# Minibinder mutations against an anti-sigma factor antagonist

The target is an anti-sigma factor antagonist from Actinomycetota.

Target sequence: MMAGQHTHDPHPDRIVHGMDRQPLAFRSAQDADESSLAVAGEIDMSTAESFYEQARALIDSRTSMLVLDLGEVTFCDSLGVAALVRIYKHAIAAGCRLRLTNLRSHVAHILEISGLDQVFEVEPA

Starting binder: MTPAERFLVDHLAELDRNIEIEKTKAANSGGILGMMYAHLVRTLKKLKALTQAELAAERRANA

Here is the predicted structure of the unmutated complex.
């Protein structure tokens, strides 16, 4: 027994392989009648439903504006756009405006070729 | 028609239009560029199918 005498118990928060990856991360806030959701990571088949549910939960009868900050979205495919369509549908049914901010060029491009660039209220970065 | 249903109908019309545009670009392009446009067509067709499903669900909810 014995031989491995250099024992340093790893901290519970030690990172294996040098980094943690989150497939999709969220930060939300609500101030008066405005809700905001910052989204980081990839929006695809495995995460699109989670994205929709998080955004929908921020829209209630008193919410007049939902701001989606997509500045840290690194990938968005047709399922990500479909989730945005569902969020928008929910927002207009609730009388809530939807604003997108900080779009990277790849998200802006897929919205443009999808015909949604004039539907969504988009703020420049 | 509800505002949500109108939005979905209008979006489907825009998707159909943009699918035809990208198909034309794919047909007129070769190599890597043609493959890129073909990929965009497939992406838009998948979005169209998802949007059609959402419209059907909206209509069932309003029936």
């Amino acid at each position: 027994m014995m031989a491995g005498q250099h024992t340093h118990d790893p901290h519970p928060d030690r990172i294996v392989h040098g980094m943690d990856r989150q497939p999709l991360a969220f930060r939300s806030a609500q101030d008066a009648d405005e809700s905001s959701l910052a989204v980081a990571g990839e929006i695809d088949m495995s995460t699109a439903e989670s994205f929709y549910e998080q955004a929908r939960a921020l829209i209630d009868s008193r919410t007049s504006m939902l701001v989606l900050d997509l500045g840290e979205v690194t990938f968005c495919d047709s399922l990500g756009v479909a989730a945005l369509v569902r969020i928008y549908k929910h927002a207009i049914a609730a009388g809530c405006r939807l604003r997108l901010t900080n779009l990277r060029s790849h998200v802006a491009h897929i919205l443009e070729i999808s015909g949604l660039d004039q539907v969504f209220e988009v703020e420049p970065a | 028609m509800t505002p949500a249903e109108r939005f979905l109908v209008d979006h489907l019309a825009e998707l159909d239009r943009n699918i035809e545009i990208e198909k034309t670009k794919a047909a007129n392009s070769g190599g890597i560029l043609g493959m890129m446009y073909a990929h965009l067509v497939r992406t838009l067709k998948k979005l169209k199918a998802l949007t059609q499903a959402e419209l059907a669900a909206e209509r069932r909810a309003n029936a």

Every structure and every effect on binding described here is a computational prediction, not a measurement.

## Around target Lys89

Round 1 introduces A4P, and predicted binding is essentially unchanged. Ala4, early in the binder's first helix, rests against target Lys89, and proline extends this contact to Ile92 and Ala93. Proline is often tolerated near the start of a helix, but the wider contact brings no evident gain, and the starting design remains the baseline.

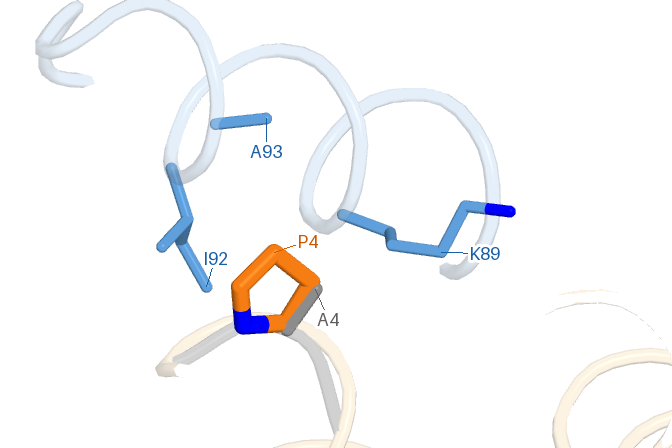
The A4P site with target Lys89, Ile92 and Ala93, showing the old side chain in gray, the new one in orange and target residues in blue. The close-ups each come from a single predicted structure, whose polar contacts are dashed; the text goes by what most predictions agree on, which may be fewer bonds.

In round 2, E58L is computed to be unfavorable. Glu58, late in the binder's second helix, forms a salt bridge with target Lys89. Leucine has no charge to offer the lysine, which probably accounts for the loss, although the variant cannot be placed on the target reliably. Glu58 stays.

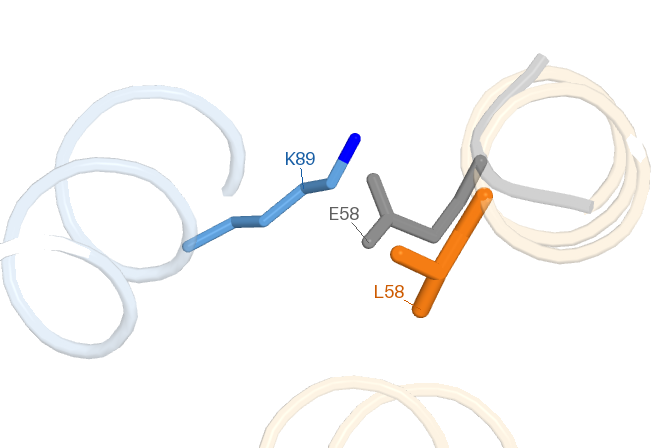
Close-up of E58L with target Lys89.

## The central surface and target Ser78

With L47F in round 3, predicted binding is much weaker. Leu47 of the second helix lies against target Val81 and Ala82. The variant's position is uncertain, but a rigid aromatic ring may simply be too large for a space that fits leucine. The mutation is dropped.

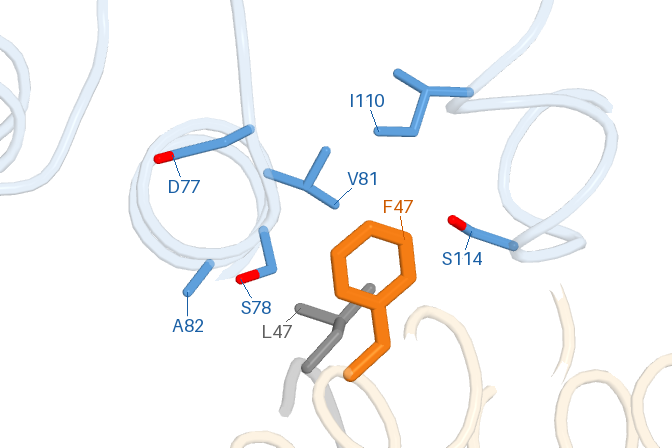
Close-up of L47F with target Asp77, Ser78, Val81, Ala82, Ile110 and Ser114.

Round 4 tests H11N, which is computed to be strongly unfavorable. His11 of the first helix contacts target Ser114 and Leu116. No dependable arrangement emerges for the variant; asparagine, smaller and polar, presumably covers this partly hydrophobic patch poorly. The baseline is unchanged.

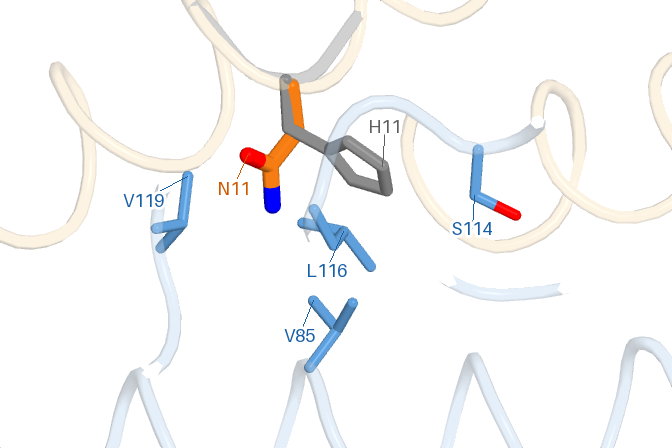
H11N laid onto the earlier design's pose, with target Val85, Ser114, Leu116 and Val119.

K46Q, in round 5, makes little difference to predicted binding. Lys46 of the second helix leans on target Ser78, and glutamine turns this into a hydrogen bond. Such a bond may gain little where water can serve as the partner instead, and the mutation is not adopted.

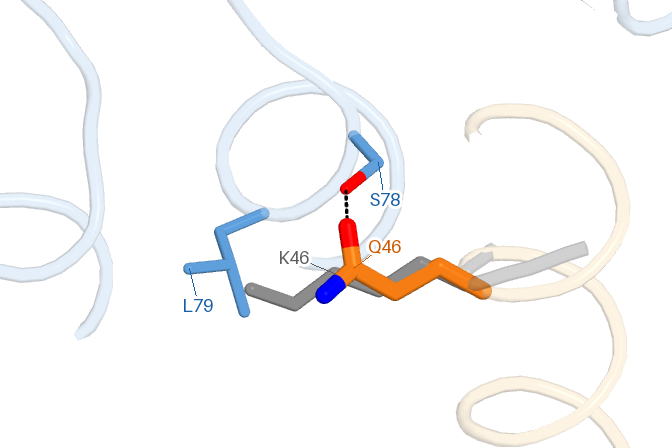
Close-up of K46Q with target Ser78 and Leu79.

Round 6 makes H11F, and predicted binding is much stronger. Phenylalanine keeps the histidine's contacts with target Ser114 and Leu116 and also reaches Val85. Elsewhere, binder Asn18 gains a hydrogen bond to the backbone of target Ser114, and binder Thr43 meets target Ile110. A nonpolar ring seems to suit the valine and leucine better than either polar side chain, and may settle the neighboring interface too. H11F enters the baseline.

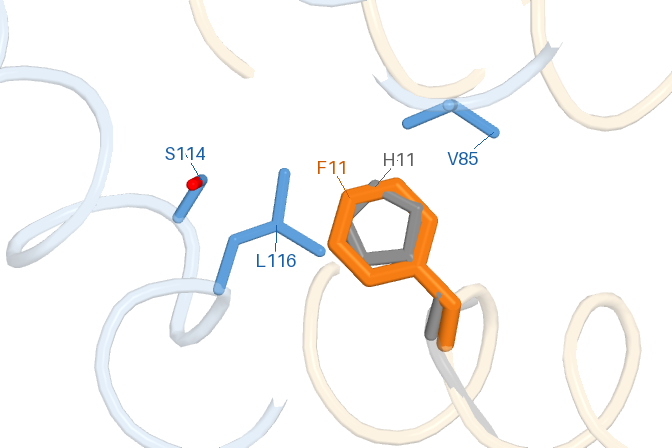
Close-up of H11F with target Val85, Ser114 and Leu116.

## Along target Val85 to Lys89

In round 7, E54D weakens predicted binding. Glu54 of the second helix lies along target Arg86 and Lys89 and forms salt bridges with both. Aspartate retains only Lys89, and the hydrogen bond from binder Asn18 to target Ser114 also disappears. The charge is the same, so the shorter reach is the likely cause. Glu54 is kept.

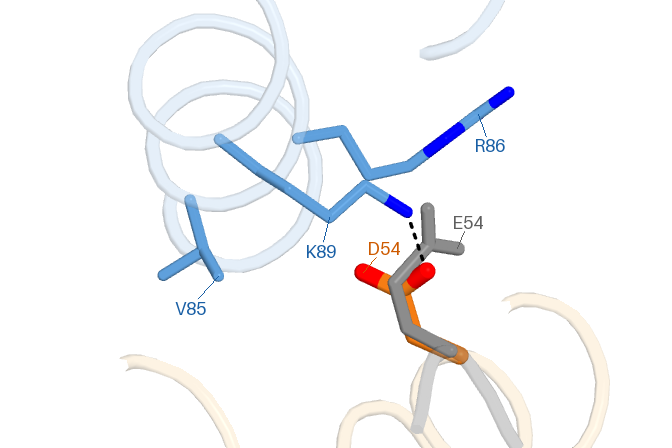
Close-up of E54D with target Val85, Arg86 and Lys89.

F7I, the round 8 mutation, is computed to be highly unfavorable. In the baseline, Phe7 of the first helix spans a hydrophobic patch made of target Val85, Tyr88, Ile92, Leu116 and Val119. The variant yields no trustworthy complex. Isoleucine is hydrophobic too, but its shorter, branched shape probably cannot cover the same area, and it is not retained.

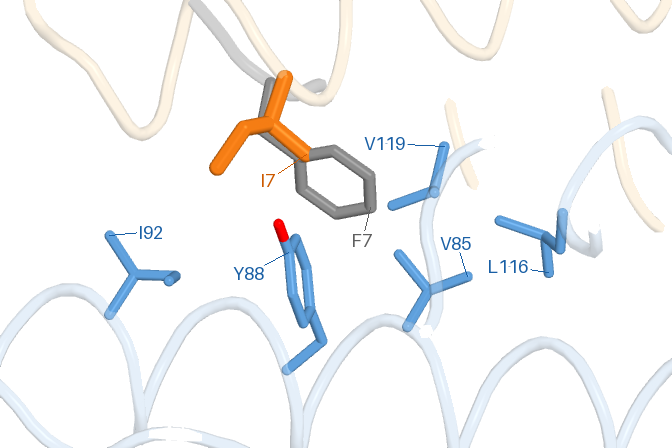
Close-up of F7I with target Val85, Tyr88, Ile92, Leu116 and Val119.

Predicted binding falls sharply with L8F in round 9. Binder Leu8 only grazes target Val85 and Lys89, whereas phenylalanine presses against both. At the same time, binder Phe7 loses target Ile92, Asn18 loses its hydrogen bond to target Ser114, and Lys46 leaves target Ser78. The added bulk appears to shift the binder, trading contacts across the interface for a local one. Leu8 remains.

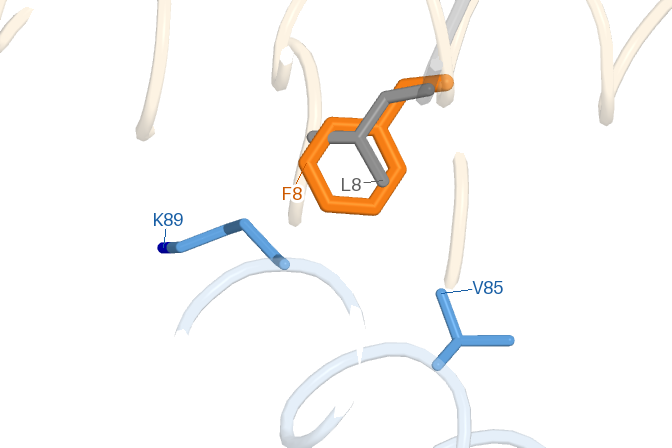
Close-up of L8F with target Val85 and Lys89.

## Polar contacts of the binder's second helix

Round 10 brings K46N, and predicted binding is stronger. Lys46 contacts target Ser78 and Leu79 in this baseline, while asparagine only brushes Ser78. The contacts do not explain the gain, and removal of the positive charge is an incomplete explanation, since glutamine was neutral in effect on the earlier baseline. A shorter side chain may fit more easily here. K46N is carried forward alongside H11F.

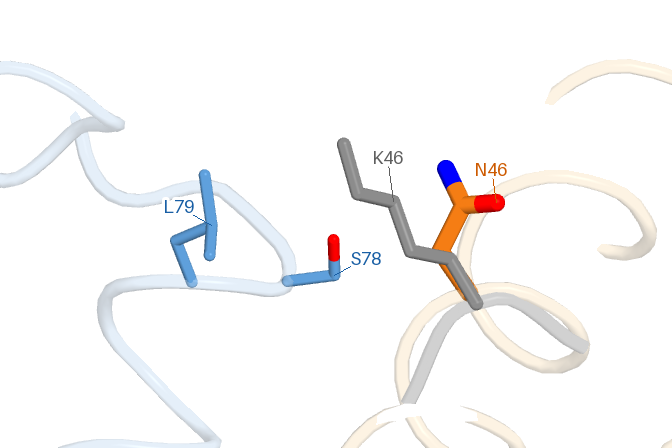
Close-up of K46N with target Ser78 and Leu79.

For E54R in round 11, the computed effect is strongly unfavorable. The mutation puts a positive charge where Glu54 pairs with target Arg86 and Lys89. The variant's placement is unreliable, but lost salt bridges and repulsion between like charges are plausible causes. The baseline keeps glutamate.

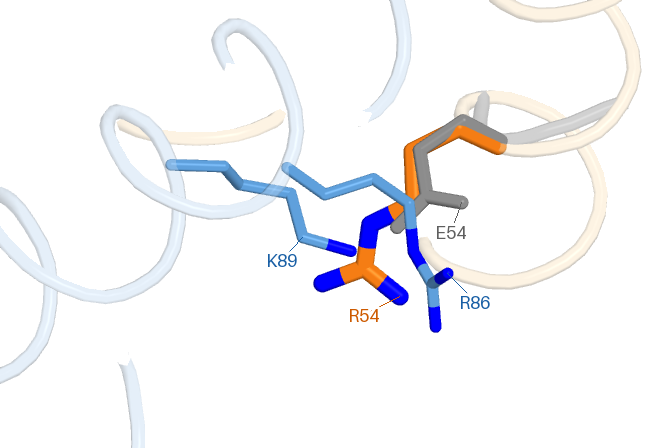
E54R laid onto the earlier design's pose, with target Arg86 and Lys89.

L40D, in round 12, greatly strengthens predicted binding. Binder Leu40 contacts target Ile113. Aspartate preserves that contact, and also lies against target His109 and forms a hydrogen bond with it. The carboxylate seems to supply a polar partner for the histidine that leucine could not, outweighing the lost contact between binder Thr43 and target Ile110. L40D joins the baseline.

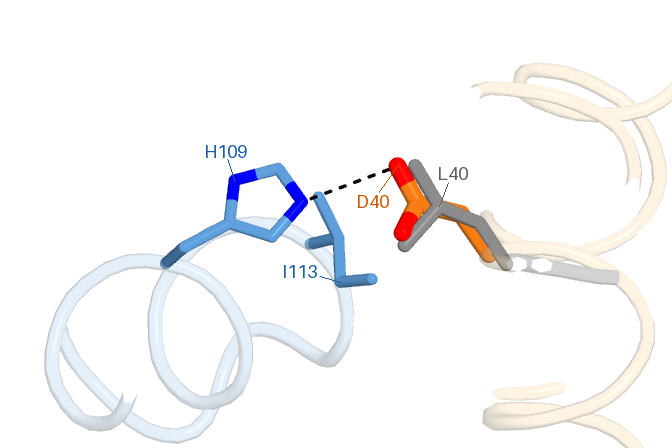
Close-up of L40D with target His109 and Ile113.

## The hydrophobic center and the periphery

Round 13 applies F11G, which gives weaker predicted binding. Glycine gives up the ring's contacts with target Val85, Ser114 and Leu116, and a new contact between binder Phe7 and target Lys89 does not compensate. Like the earlier mutations at position 11, this suggests that the patch needs covering, though glycine may also loosen the helix. Phe11 is retained.

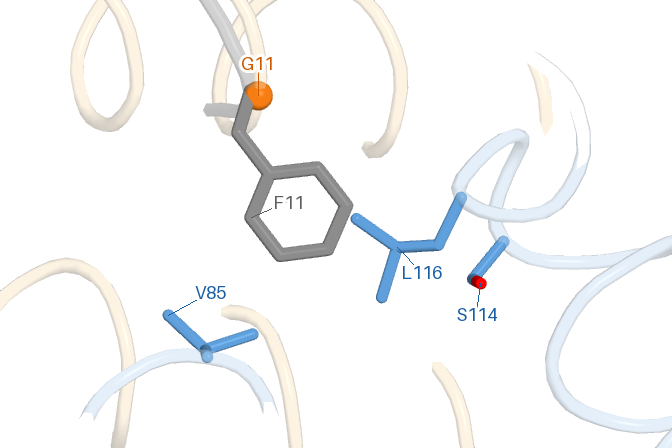
Close-up of F11G with target Val85, Ser114 and Leu116.

L33D leaves predicted binding about where it was in round 14. Neither leucine nor aspartate at this position in the second helix makes lasting contact with the target, which probably explains why so large a chemical change matters so little. It is not carried forward.

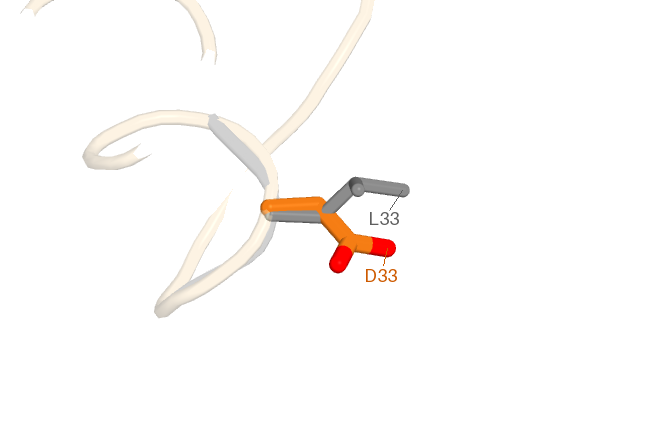
Close-up of L33D, with no target residue near enough to be drawn.

In round 15, L47Y makes predicted binding far weaker. Leu47 sits against target Val81 and Ala82; tyrosine keeps Val81, leaves Ala82 and extends to Ser78, Ile110 and Ser114. Meanwhile, binder Leu8 loses target Lys89, Asp40 no longer lies against target His109, and Glu54 loses its salt bridge to target Arg86. As with phenylalanine, the ring seems too bulky to let the binder seat properly. Leu47 stays.

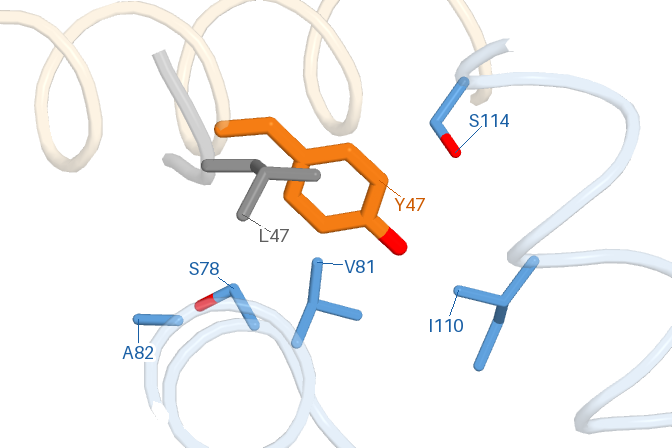
Close-up of L47Y with target Ser78, Val81, Ala82, Ile110 and Ser114.

E58K, in round 16, is computed to be unfavorable. The salt bridge from Glu58 to target Lys89 gives way to a faint contact between like-charged side chains. Together with E58L, this points to the value of a negative charge here, and the baseline stands.

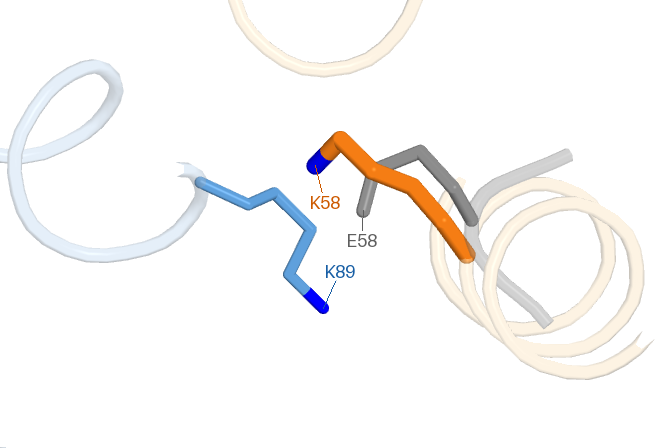
Close-up of E58K with target Lys89.

## The resulting interface

The best design overall is the round 12 baseline, carrying H11F/L40D/K46N. Its predicted binding is much stronger than that of the starting design, and its interface is modelled with confidence.

Final binder: MTPAERFLVDFLAELDRNIEIEKTKAANSGGILGMMYAHDVRTLKNLKALTQAELAAERRANA

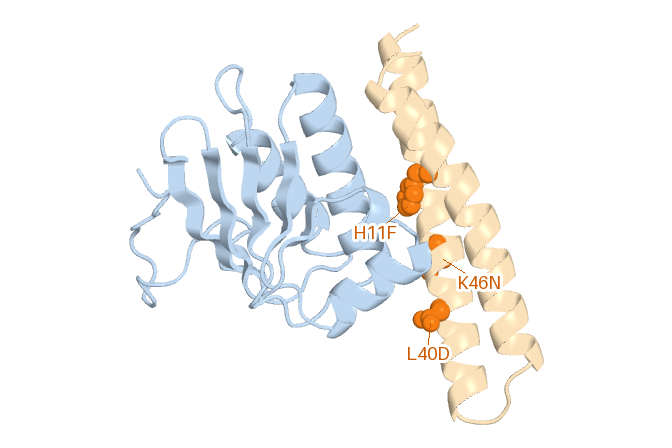
The final complex, with the target in pale blue, the binder in pale orange and the side chains that differ from the start as orange spheres.

The predictions favor a hydrophobic center with closely matched side chains. Phenylalanines at binder positions 7 and 11 cover the target patch around Val85 and Leu116, and leucine at 47 fits against Val81 and Ala82. Binder Leu15, Leu44 and Leu50 add contacts, and Asn18 bonds to the backbone of target Ile113 and Ser114, though none of these binder positions was varied.

Around that center, the predictions favor acidic residues: aspartate at binder position 40 for target His109, glutamate at 54 to reach both Arg86 and Lys89, and glutamate at 58 for Lys89. Asparagine is preferred at 46, for reasons that remain unclear, while the mutations tried at 4 and 33 have little effect. The changes they disfavor are aromatic rings at 8 or 47, smaller side chains at 7 or 11, a shorter acid at 54, and loss or reversal of the negative charges facing target Arg86 and Lys89.